# A minibinder against a Variovorax PIN family toxin

The binder covers a mostly helical surface of its target, a putative toxin-antitoxin system toxin component of the PIN family from Variovorax. Leucines and valines lie among charged residues there, with a tryptophan on a strand at one end.

Target sequence: MIEPLPLRRWVIDTNVLVSWVLRPPSVPGRAVDQAIDLGRLLFSKETHRELLSVIRRPKFDGYVPLDRRVAFLVRLDDLIDWVQPTRAIRACRDPKDDKFLEVAVHGNADALITGDADLLALHPFHDIPILAPDRFLFGLAPPGGASLVQEPTATYRTRPRKTAARTAKA

The 78-residue binder meets this surface with helices 1 and 2, and starts as: SKEEAKKARKEFKAKVYKEAFEFIKKHGLTSRERLNLLVDVRLLLMPVMLNGGPEVMEKGYEKFLEILEEVKEKRKKQ

Folding the sequences together gives this model.
Amino acid sequence: MIEPLPLRRWVIDTNVLVSWVLRPPSVPGRAVDQAIDLGRLLFSKETHRELLSVIRRPKFDGYVPLDRRVAFLVRLDDLIDWVQPTRAIRACRDPKDDKFLEVAVHGNADALITGDADLLALHPFHDIPILAPDRFLFGLAPPGGASLVQEPTATYRTRPRKTAARTAKA
Amino acid sequence: SKEEAKKARKEFKAKVYKEAFEFIKKHGLTSRERLNLLVDVRLLLMPVMLNGGPEVMEKGYEKFLEILEEVKEKRKKQ
């Protein structure tokens, strides 16, 4: 008898999760759907609080119905594995992004899924893959190139570089 | 035991969500009120789910009831 594959453990940055809510058929949205089909989402208190602060913002009211955001929160709750990082990690140009690495390392993540170029440049981090949504989604496609997942990659970024770190250069 | 604590946390979460959804239905909360309530519920559940025991759950439930009362009070002022 073939044992079922173990559930995977994913860290997904906030912008990718927000894209899932805003545009479910988008590449980031489809990547989240596939991640959820294959496993669970790792959160710390800090990464979860960031997501909640973003998802309730009134500026999204013109783009996504409140009921969809409610449904998202309900669906997400059953998928969370909580991680309590015990040591700080300082690797990102924007220190606010270090929390995703902390969750990934302390939670033994199978991957960190992000469109942030600064995080992607750290791949692999402590043997943890850091993957763009399209690389994650495409890498799970069946051999022979199913049309749904054969789109070009490399330009899909969900978060621009942080300006605070760049201005501090001066 | 650790198994009993994990089961208790899951049951607590299920209870709070069940009561939150019953409250939503009973009072006919708007979509904005639903979102705000569920965000507040999620925030109160974080310390419970991370490592909460009976005392943390009891305080979480007290906070939950306060949240529901605050929603009722805000609706009266509309």
């Amino acid at each position: 008898m073939i044992e079922p594959l173990p559930l995977r453990r994913w860290v997904i940055d906030t912008n990718v999760l927000v894209s899932w809510v805003l545009r479910p058929p988008s590449v980031p949205g489809r990547a989240v759907d596939q991640a959820i089909d294959l496993g669970r989402l790792l959160f710390s208190k800090e990464t979860h609080r960031e997501l909640l602060s973003v998802i309730r913002r009134p500026k999204f009211d013109g783009y996504v119905p409140l009921d969809r955001r409610v449904a998202f929160l309900v669906r997400l709750d059953d998928l969370i594995d909580w991680v309590q990082p015990t040591r700080a990690i300082r690797a990102c140009r924007d220190p606010k992004d270090d929390k995703f690495l902390e969750v990934a390392v302390h939670g033994n993540a199978d991957a960190l899924i992000t469109g942030d170029a600064d995080l992607l440049a750290l791949h692999p981090f402590h043997d943890i893959p850091i993957l763009a949504p399209d690389r994650f989604l495409f890498g799970l496609a069946p051999p022979g190139g199913a049309s749904l997942v054969q789109e070009p990659t490399a330009t899909y970024r969900t978060r621009p570089r942080k300006t605070a770190a760049r201005t501090a250069k001066a | 035991s650790k198994e009993e604590a994990k089961k208790a946390r899951k049951e607590f979460k299920a209870k709070v969500y069940k009561e939150a959804f019953e409250f939503i239905k009973k009072h006919g909360l708007t979509s904005r009120e639903r979102l705000n309530l569920l965000v507040d519920v999620r925030l109160l559940l974080m310390p419970v789910m991370l490592n909460g025991g009976p005392e943390v759950m009891e305080k979480g439930y007290e906070k939950f009831l306060e949240i529901l009362e605050e929603v009722k009070e805000k609706r009266k002022k509309q």

All structures and binding changes here are computed, not measured. Each candidate mutates the working design, meaning the best binder so far.

## The rim of the interface

Candidate 1 combines Y17R and D40W. In helix 1, Y17 rests against target D77 and hydrogen-bonds to it; in helix 2, D40 forms a salt bridge with target R56. The thing to know about this pair is that it greatly weakens the predicted interaction. R17 makes a salt bridge with target D77, but W40 finds no lasting partner. Losing an acid near target R56 may hurt, though neither mutation is tested alone.

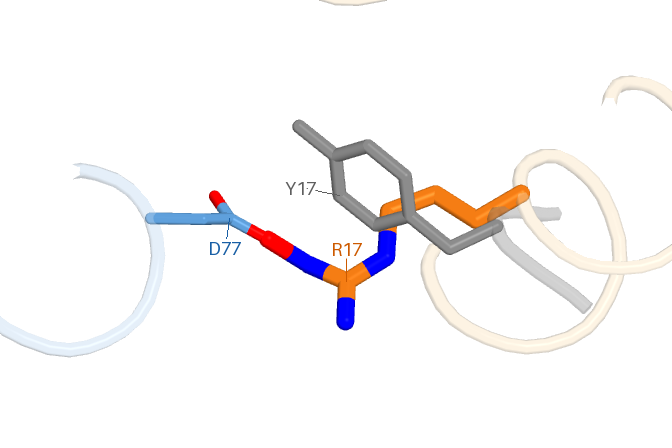
Y17R beside target D77, with the old side chain gray, the new one orange and target residues blue. In every panel, a dashed line is a polar contact in that particular model; the text counts only contacts that most of the models share.

Candidate 2 is L50M, at a helix 2 leucine lying against target W82. It renders the binder neither more nor less potent in the prediction, so it is not adopted. M50 keeps that contact and also reaches target K45 and Q84, but touching more residues need not mean tighter binding.

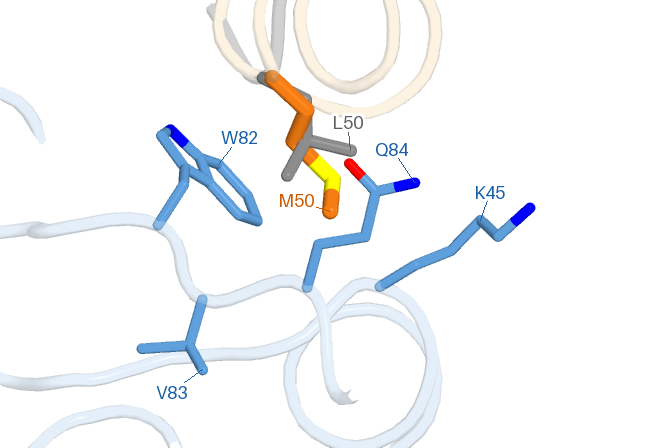
L50M with target K45, W82, V83 and Q84.

Candidate 3, M46R, replaces a helix 2 methionine nestled against target K45, H48 and W82. As far as predicted binding goes, it is highly detrimental. The binder can no longer be placed reliably on the target. A positive charge near target K45 and R49 may be hard to accommodate with the binder's present neighboring residues.

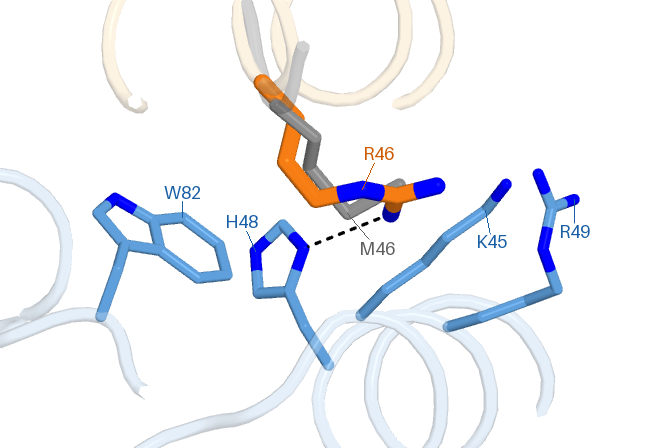
M46R with target K45, H48, R49 and W82.

## Around target R56 and L52

Candidate 4 makes R32H and R34H in helix 2. R32 pairs with target D61, hydrogen-bonds to the target R56 backbone and touches target L66, while R34 pairs with target D67. For this variant, predicted affinity falls relative to the working design. H32 hydrogen-bonds to target D61 and H34 leans on target V70, but the salt bridges vanish, as does binder S31's hydrogen bond to target D67. Shorter, mostly neutral histidines probably serve these acids less well.

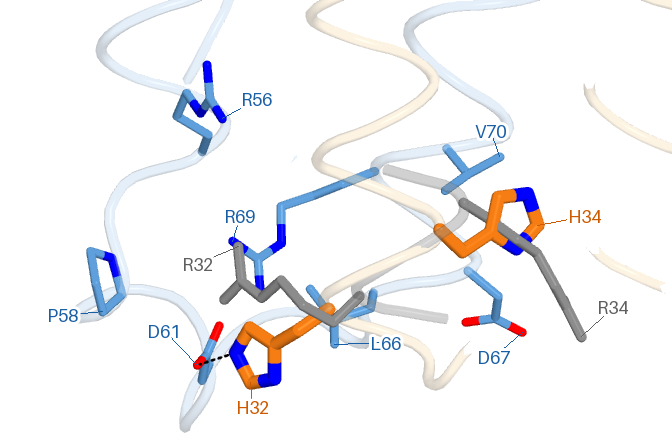
R32H and R34H with target R56, D61, L66, D67 and V70.

Candidate 5 joins L35G and V39I in helix 2, where L35 contacts target R56, R69 and V70, and V39 contacts target R56. Once both are made, the binder is expected to grip about as tightly as the working design, which stays unchanged. G35 only grazes the surface, whereas I39 reaches target L52, R56 and V70. The larger isoleucine may make up for the side chain removed one turn away.

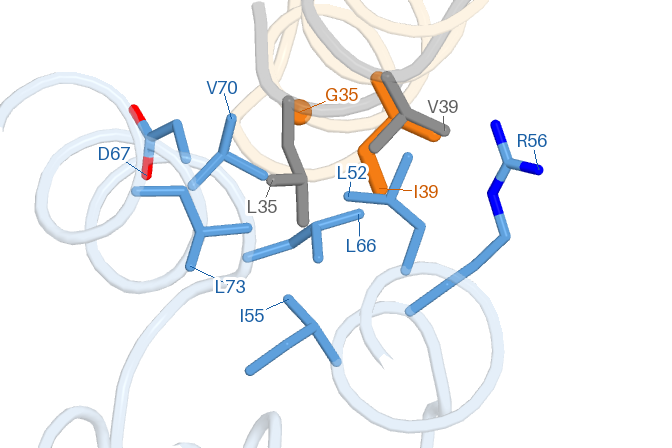
L35G and V39I with target L52, R56, L66 and V70.

Candidate 6 is N36D, at a helix 2 asparagine that hydrogen-bonds to target R56. Next to the working design, it is predicted to bind better, and it is carried forward. D36 forms a salt bridge with the same arginine. Aspartate has nearly the shape of asparagine, so it likely adds charge attraction without disturbing the fit.

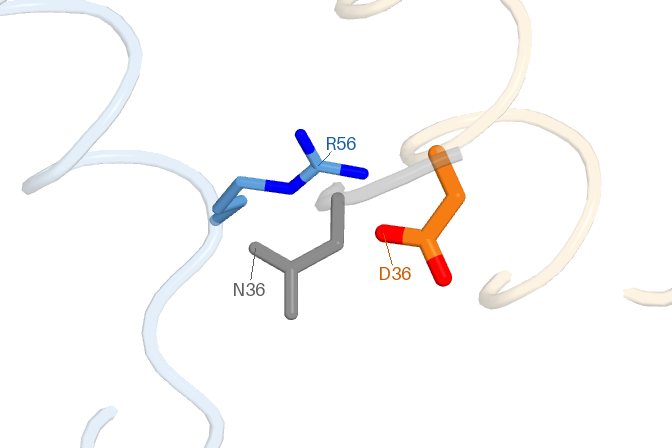
N36D with target R56.

Candidate 7, L43E, alters a helix 2 leucine that sits against target L52. The thing to know about L43E is that it weakens the modelled interaction. E43 still touches target L52, while binder M46 loses contact with target R49. A carboxylate gives up water reluctantly, which probably makes it a poor partner for leucine even with target arginines nearby.

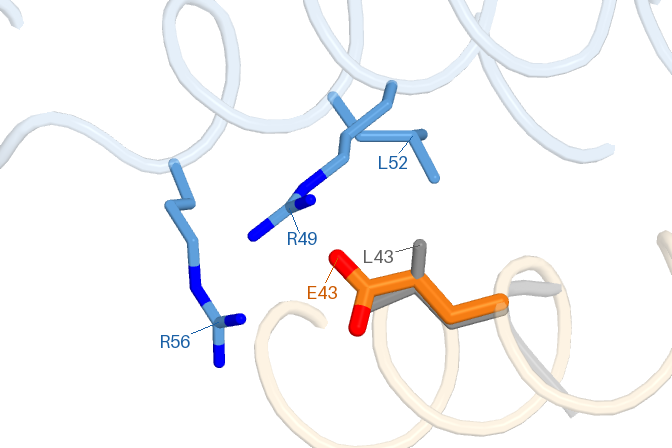
L43E with target R49, L52 and R56.

## Along binder helix 2

Candidate 8 brings R42H, L44I, M46R and L50M. R42 hydrogen-bonds to target H48 and the target L73 backbone, touches target L52 and pairs with target D77. L44 has no stable contact, M46 meets target K45, H48, R49 and W82, and L50 meets target K45 and W82. Together the mutations render the binder more potent in the prediction, and all four are kept.

H42 preserves the hydrogen bonds and, without the salt bridge, fits against target L73 and L76 as well. R46 hydrogen-bonds to target H48, M50 touches target W82 and Q84, and I44 stays unengaged. Binder K13 gains a salt bridge with target D78, while binder D40 loses its own with target R56. Since M46R alone fares badly in candidate 3, context seems to matter: removing the arginine at 42 may make one at 46 acceptable. No single mutation can be credited.

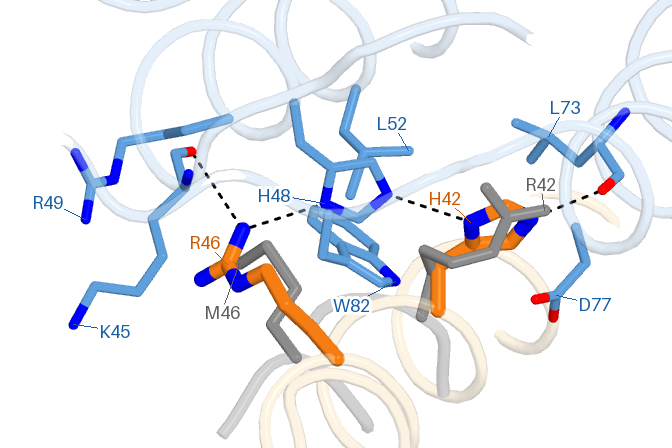
R42H and M46R with target H48, L52, L73, D77 and W82.

Candidate 9 carries S31Q, R34T, L35M and L45T. S31 hydrogen-bonds to target D67, R34 pairs with that acid, L35 lies among target R56, L66, R69 and V70, and L45 grazes target D77. For predicted binding, the set is detrimental. Q31 bonds to the target D67 backbone, T34 touches target V70, M35 loses that valine, and T45 remains marginal. As in candidate 4, the missing salt bridge at 34 is a plausible contributor.

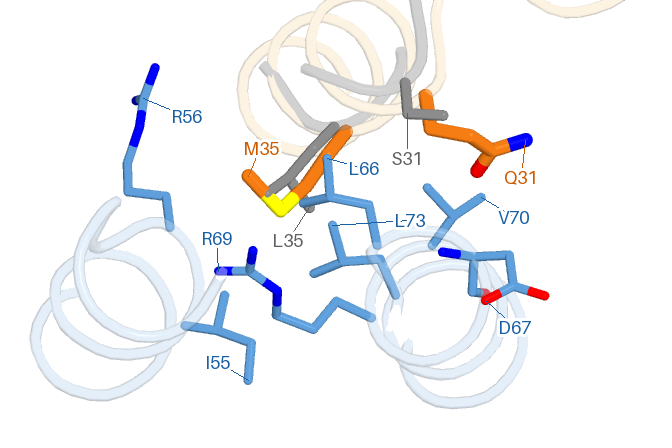
L35M and S31Q with target R56, L66, D67, R69 and V70.

Candidate 10 pairs L35H with L43Y, replacing the leucines that cover the target's L66 and V70 patch and its L52, respectively. Computed affinity falls steeply relative to the working design. No dependable arrangement of the complex emerges, so the new contacts are unknown. Rigid, partly polar rings may fit poorly on these aliphatic surfaces.

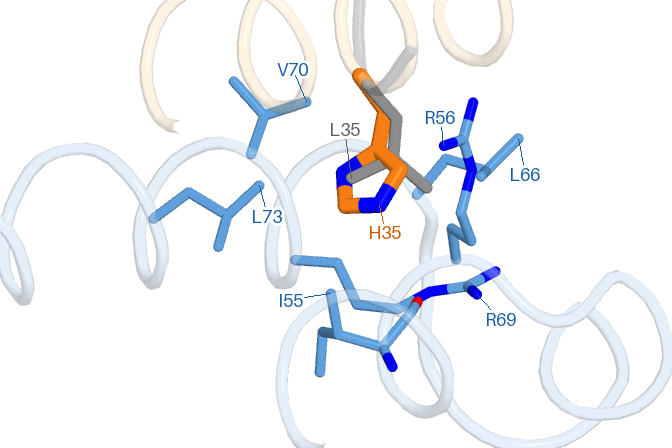
L35H overlaid on the earlier design's pose, with target R56, L66, R69 and V70.

## The target's hydrophobic strip

Candidate 11 makes I24M and L38I. I24, in helix 1, has no persistent target contact; L38, in helix 2, lies on target V70 and L73. With these mutations, the binder is expected to grip more tightly than the working design, and both are retained. I38 contacts target L73 and V74, binder Y17 also reaches that valine, and M24 stays off the target. Isoleucine's branching near the backbone may suit this strip, though an indirect effect of M24 cannot be excluded.

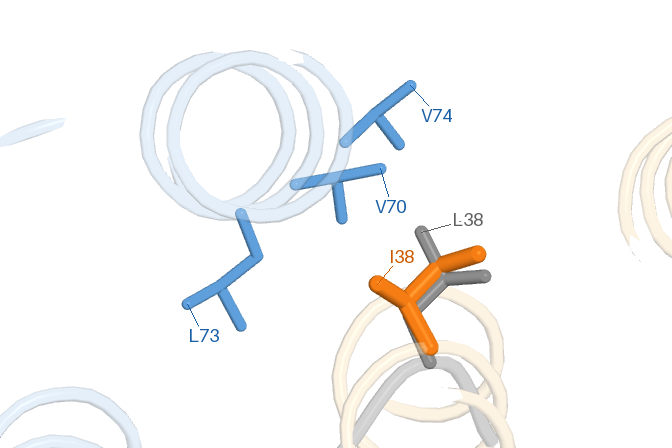
L38I with target V70, L73 and V74.

Candidate 12 combines L35Y and I38W. L35 sits among target R56, L66, R69 and V70, and I38 against target L73 and V74. Next to the working design, this variant is predicted to bind far worse. Its placement is uncertain, perhaps because two bulky rings on neighboring turns hold helix 2 away from the surface.

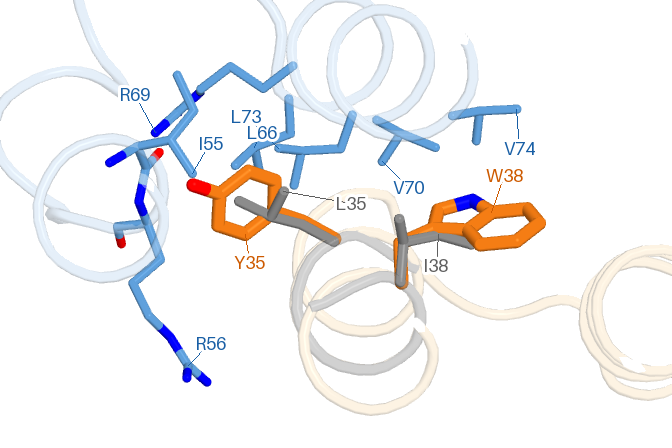
L35Y and I38W overlaid on the earlier design's pose, with target L66, V70, L73 and V74.

Candidate 13 introduces R32S and L35I with the reversions I38L and H42R. The outgoing residues span the site: R32 at target D61, L35 at target V70, I38 at target V74 and H42 at target H48. The thing to know about this combination is that it sharply weakens the predicted interaction. There is no trustworthy structure to inspect. It removes the charge facing target D61 and partly undoes two accepted candidates; it also puts R42 a turn from binder R46, where the two may repel.

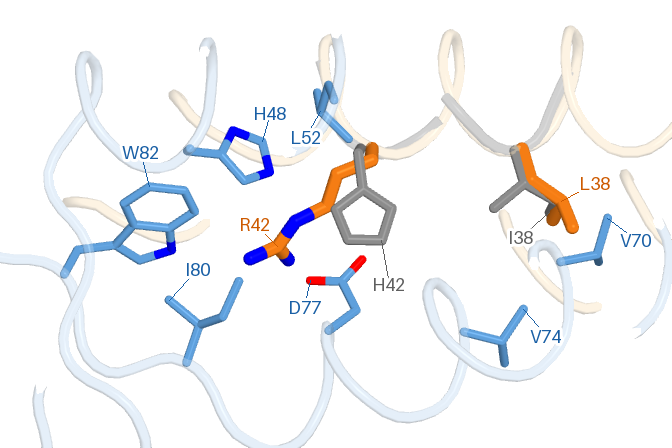
H42R and I38L overlaid on the earlier design's pose, with target H48, L52, V74 and D77.

Candidate 14 is I38W alone, at the isoleucine touching target L73 and V74. It renders the binder less potent in the prediction. W38 touches the same residues, so the contacts do not explain the decline, although bulk may. The larger loss in candidate 12 suggests that L35Y adds harm there.

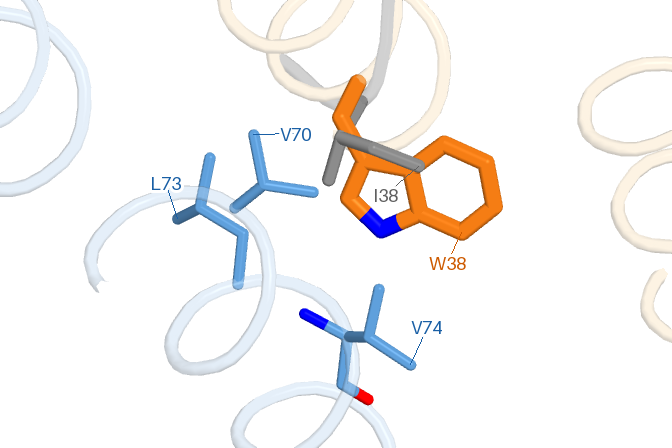
I38W with target V70, L73 and V74.

Candidate 15 contains F21Y, L35Q, H42V and L43F. F21, in helix 1, touches target V74, L35 covers the patch around target V70, H42 bonds to target H48 and the target L73 backbone, and L43 meets target L52. As far as modelled binding goes, the set is strongly detrimental. No clear binding position results. Valine's side chain cannot make histidine's hydrogen bonds, which is one possible cause among several.

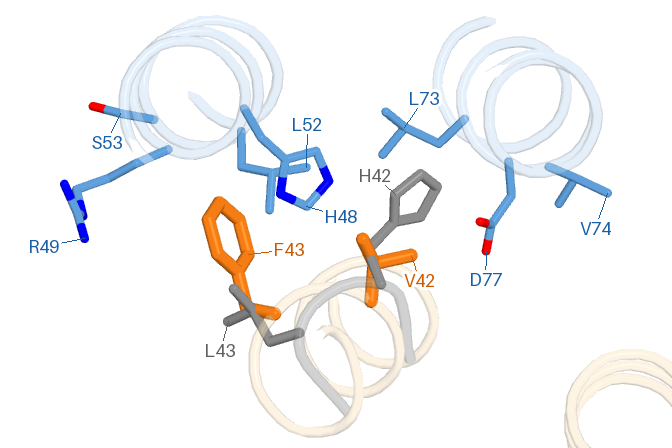
H42V and L43F overlaid on the earlier design's pose, with target H48, L52, L73 and D77.

## Binder helix 1 and the charged edges

Candidate 16 makes Y17L, F21Y, R32N and R46E. Y17 hydrogen-bonds to target D77 and shares target V74 with F21, R32 pairs with target D61, and R46 bonds to target H48 near the like charge of target R49. Predicted affinity drops far below that of the working design. E46 gains a salt bridge with target R49 and Y21 keeps its contact, but L17 and N32 only brush the surface. Those losses probably outweigh any benefit from the new charge pair.

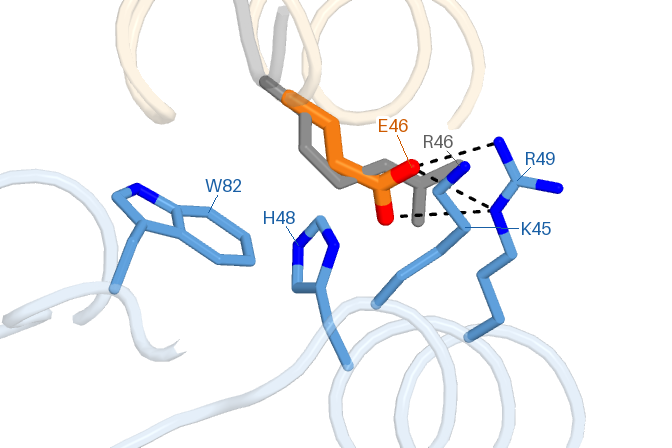
R46E with target K45, H48, R49 and W82.

Candidate 17 combines K13E, R34I, L45E and R46E. K13, in helix 1, pairs with target D78 and bonds to the target D77 backbone. R34 pairs with target D67, L45 skims target D77, and R46 rests on target K45, H48 and W82. Once these are made, the binder is expected to grip more loosely than the working design. E46 again pairs with target R49, but E13 faces target D77 and D78, E45 also approaches target D77, and I34 trades a salt bridge for contact with target V70. Repulsion and lost charge pairs are likely causes.

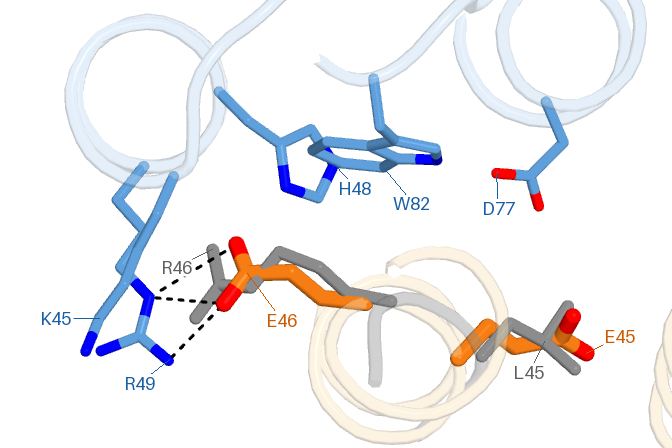
R46E and L45E with target K45, H48, R49, D77 and W82.

Candidate 18 carries Y17M, F21L, L35R and L45K. Both aromatic residues lie on target V74, Y17 also bonds to target D77, L35 contacts target R56, L66, R69 and V70, and L45 skims target D77. Compared with the working design, the variant is predicted to bind much worse. The complex is too uncertain to assign contacts. An arginine between target R56 and R69 could be repelled, and helix 1 may suffer from losing its rings.

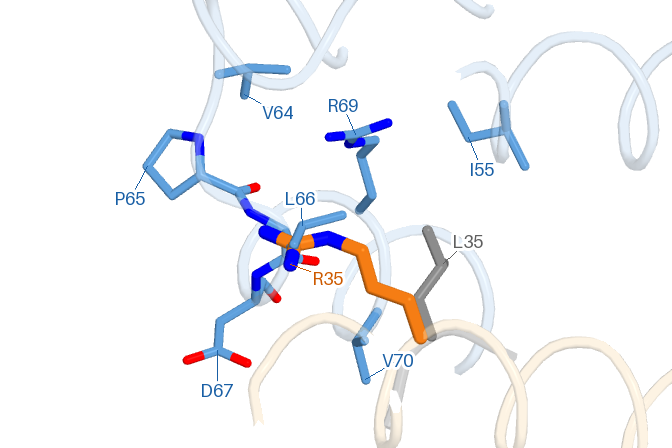
L35R overlaid on the earlier design's pose, with target I55, L66, D67, R69 and V70.

## The whole interface

The best design is candidate 11, which accumulates I24M, N36D, L38I, R42H, L44I, M46R and L50M. It is predicted to bind far better than the start, with a confidently modelled interface.

Final sequence: SKEEAKKARKEFKAKVYKEAFEFMKKHGLTSRERLDLIVDVHLILRPVMMNGGPEVMEKGYEKFLEILEEVKEKRKKQ

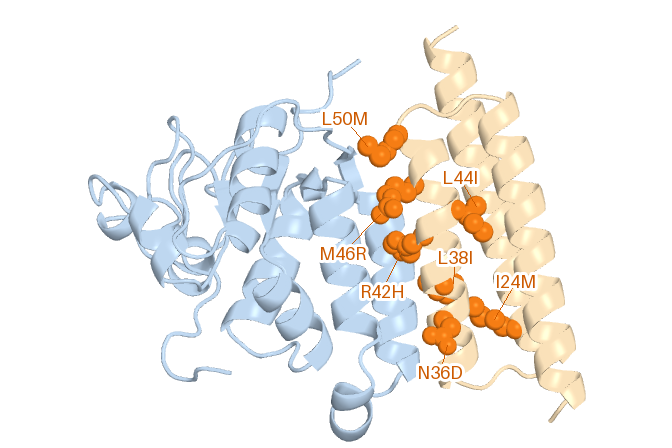
The final complex, with the target pale blue, the binder pale orange and side chains that differ from the start as orange spheres.

The predictions favor medium-sized aliphatic side chains along the middle of helix 2. Binder L35, I38, V39 and L43 cover target L52, L66, V70, L73 and V74, although glycine at 35 is tolerated alongside I39. Binder H42 and R46 hydrogen-bond to target H48 and are best treated as a combination. Leucine or methionine at 50 serves to cover target W82.

Around this core, the predictions favor complementary charges: binder D36 against target R56, the one gain traced to a single mutation, and binder R32, R34 and K13 against target D61, D67 and D78, respectively. Helix 1 adds the rings of Y17 and F21 over target V74.

The changes most clearly disfavored are glutamate at 43, tryptophan at 38, and arginine at 46 in the starting background, which has arginine at 42. Candidates with several mutations also argue, less directly, against rings or polar side chains at 35, removing the arginines at 32 and 34, and placing acids opposite target D77 and D78.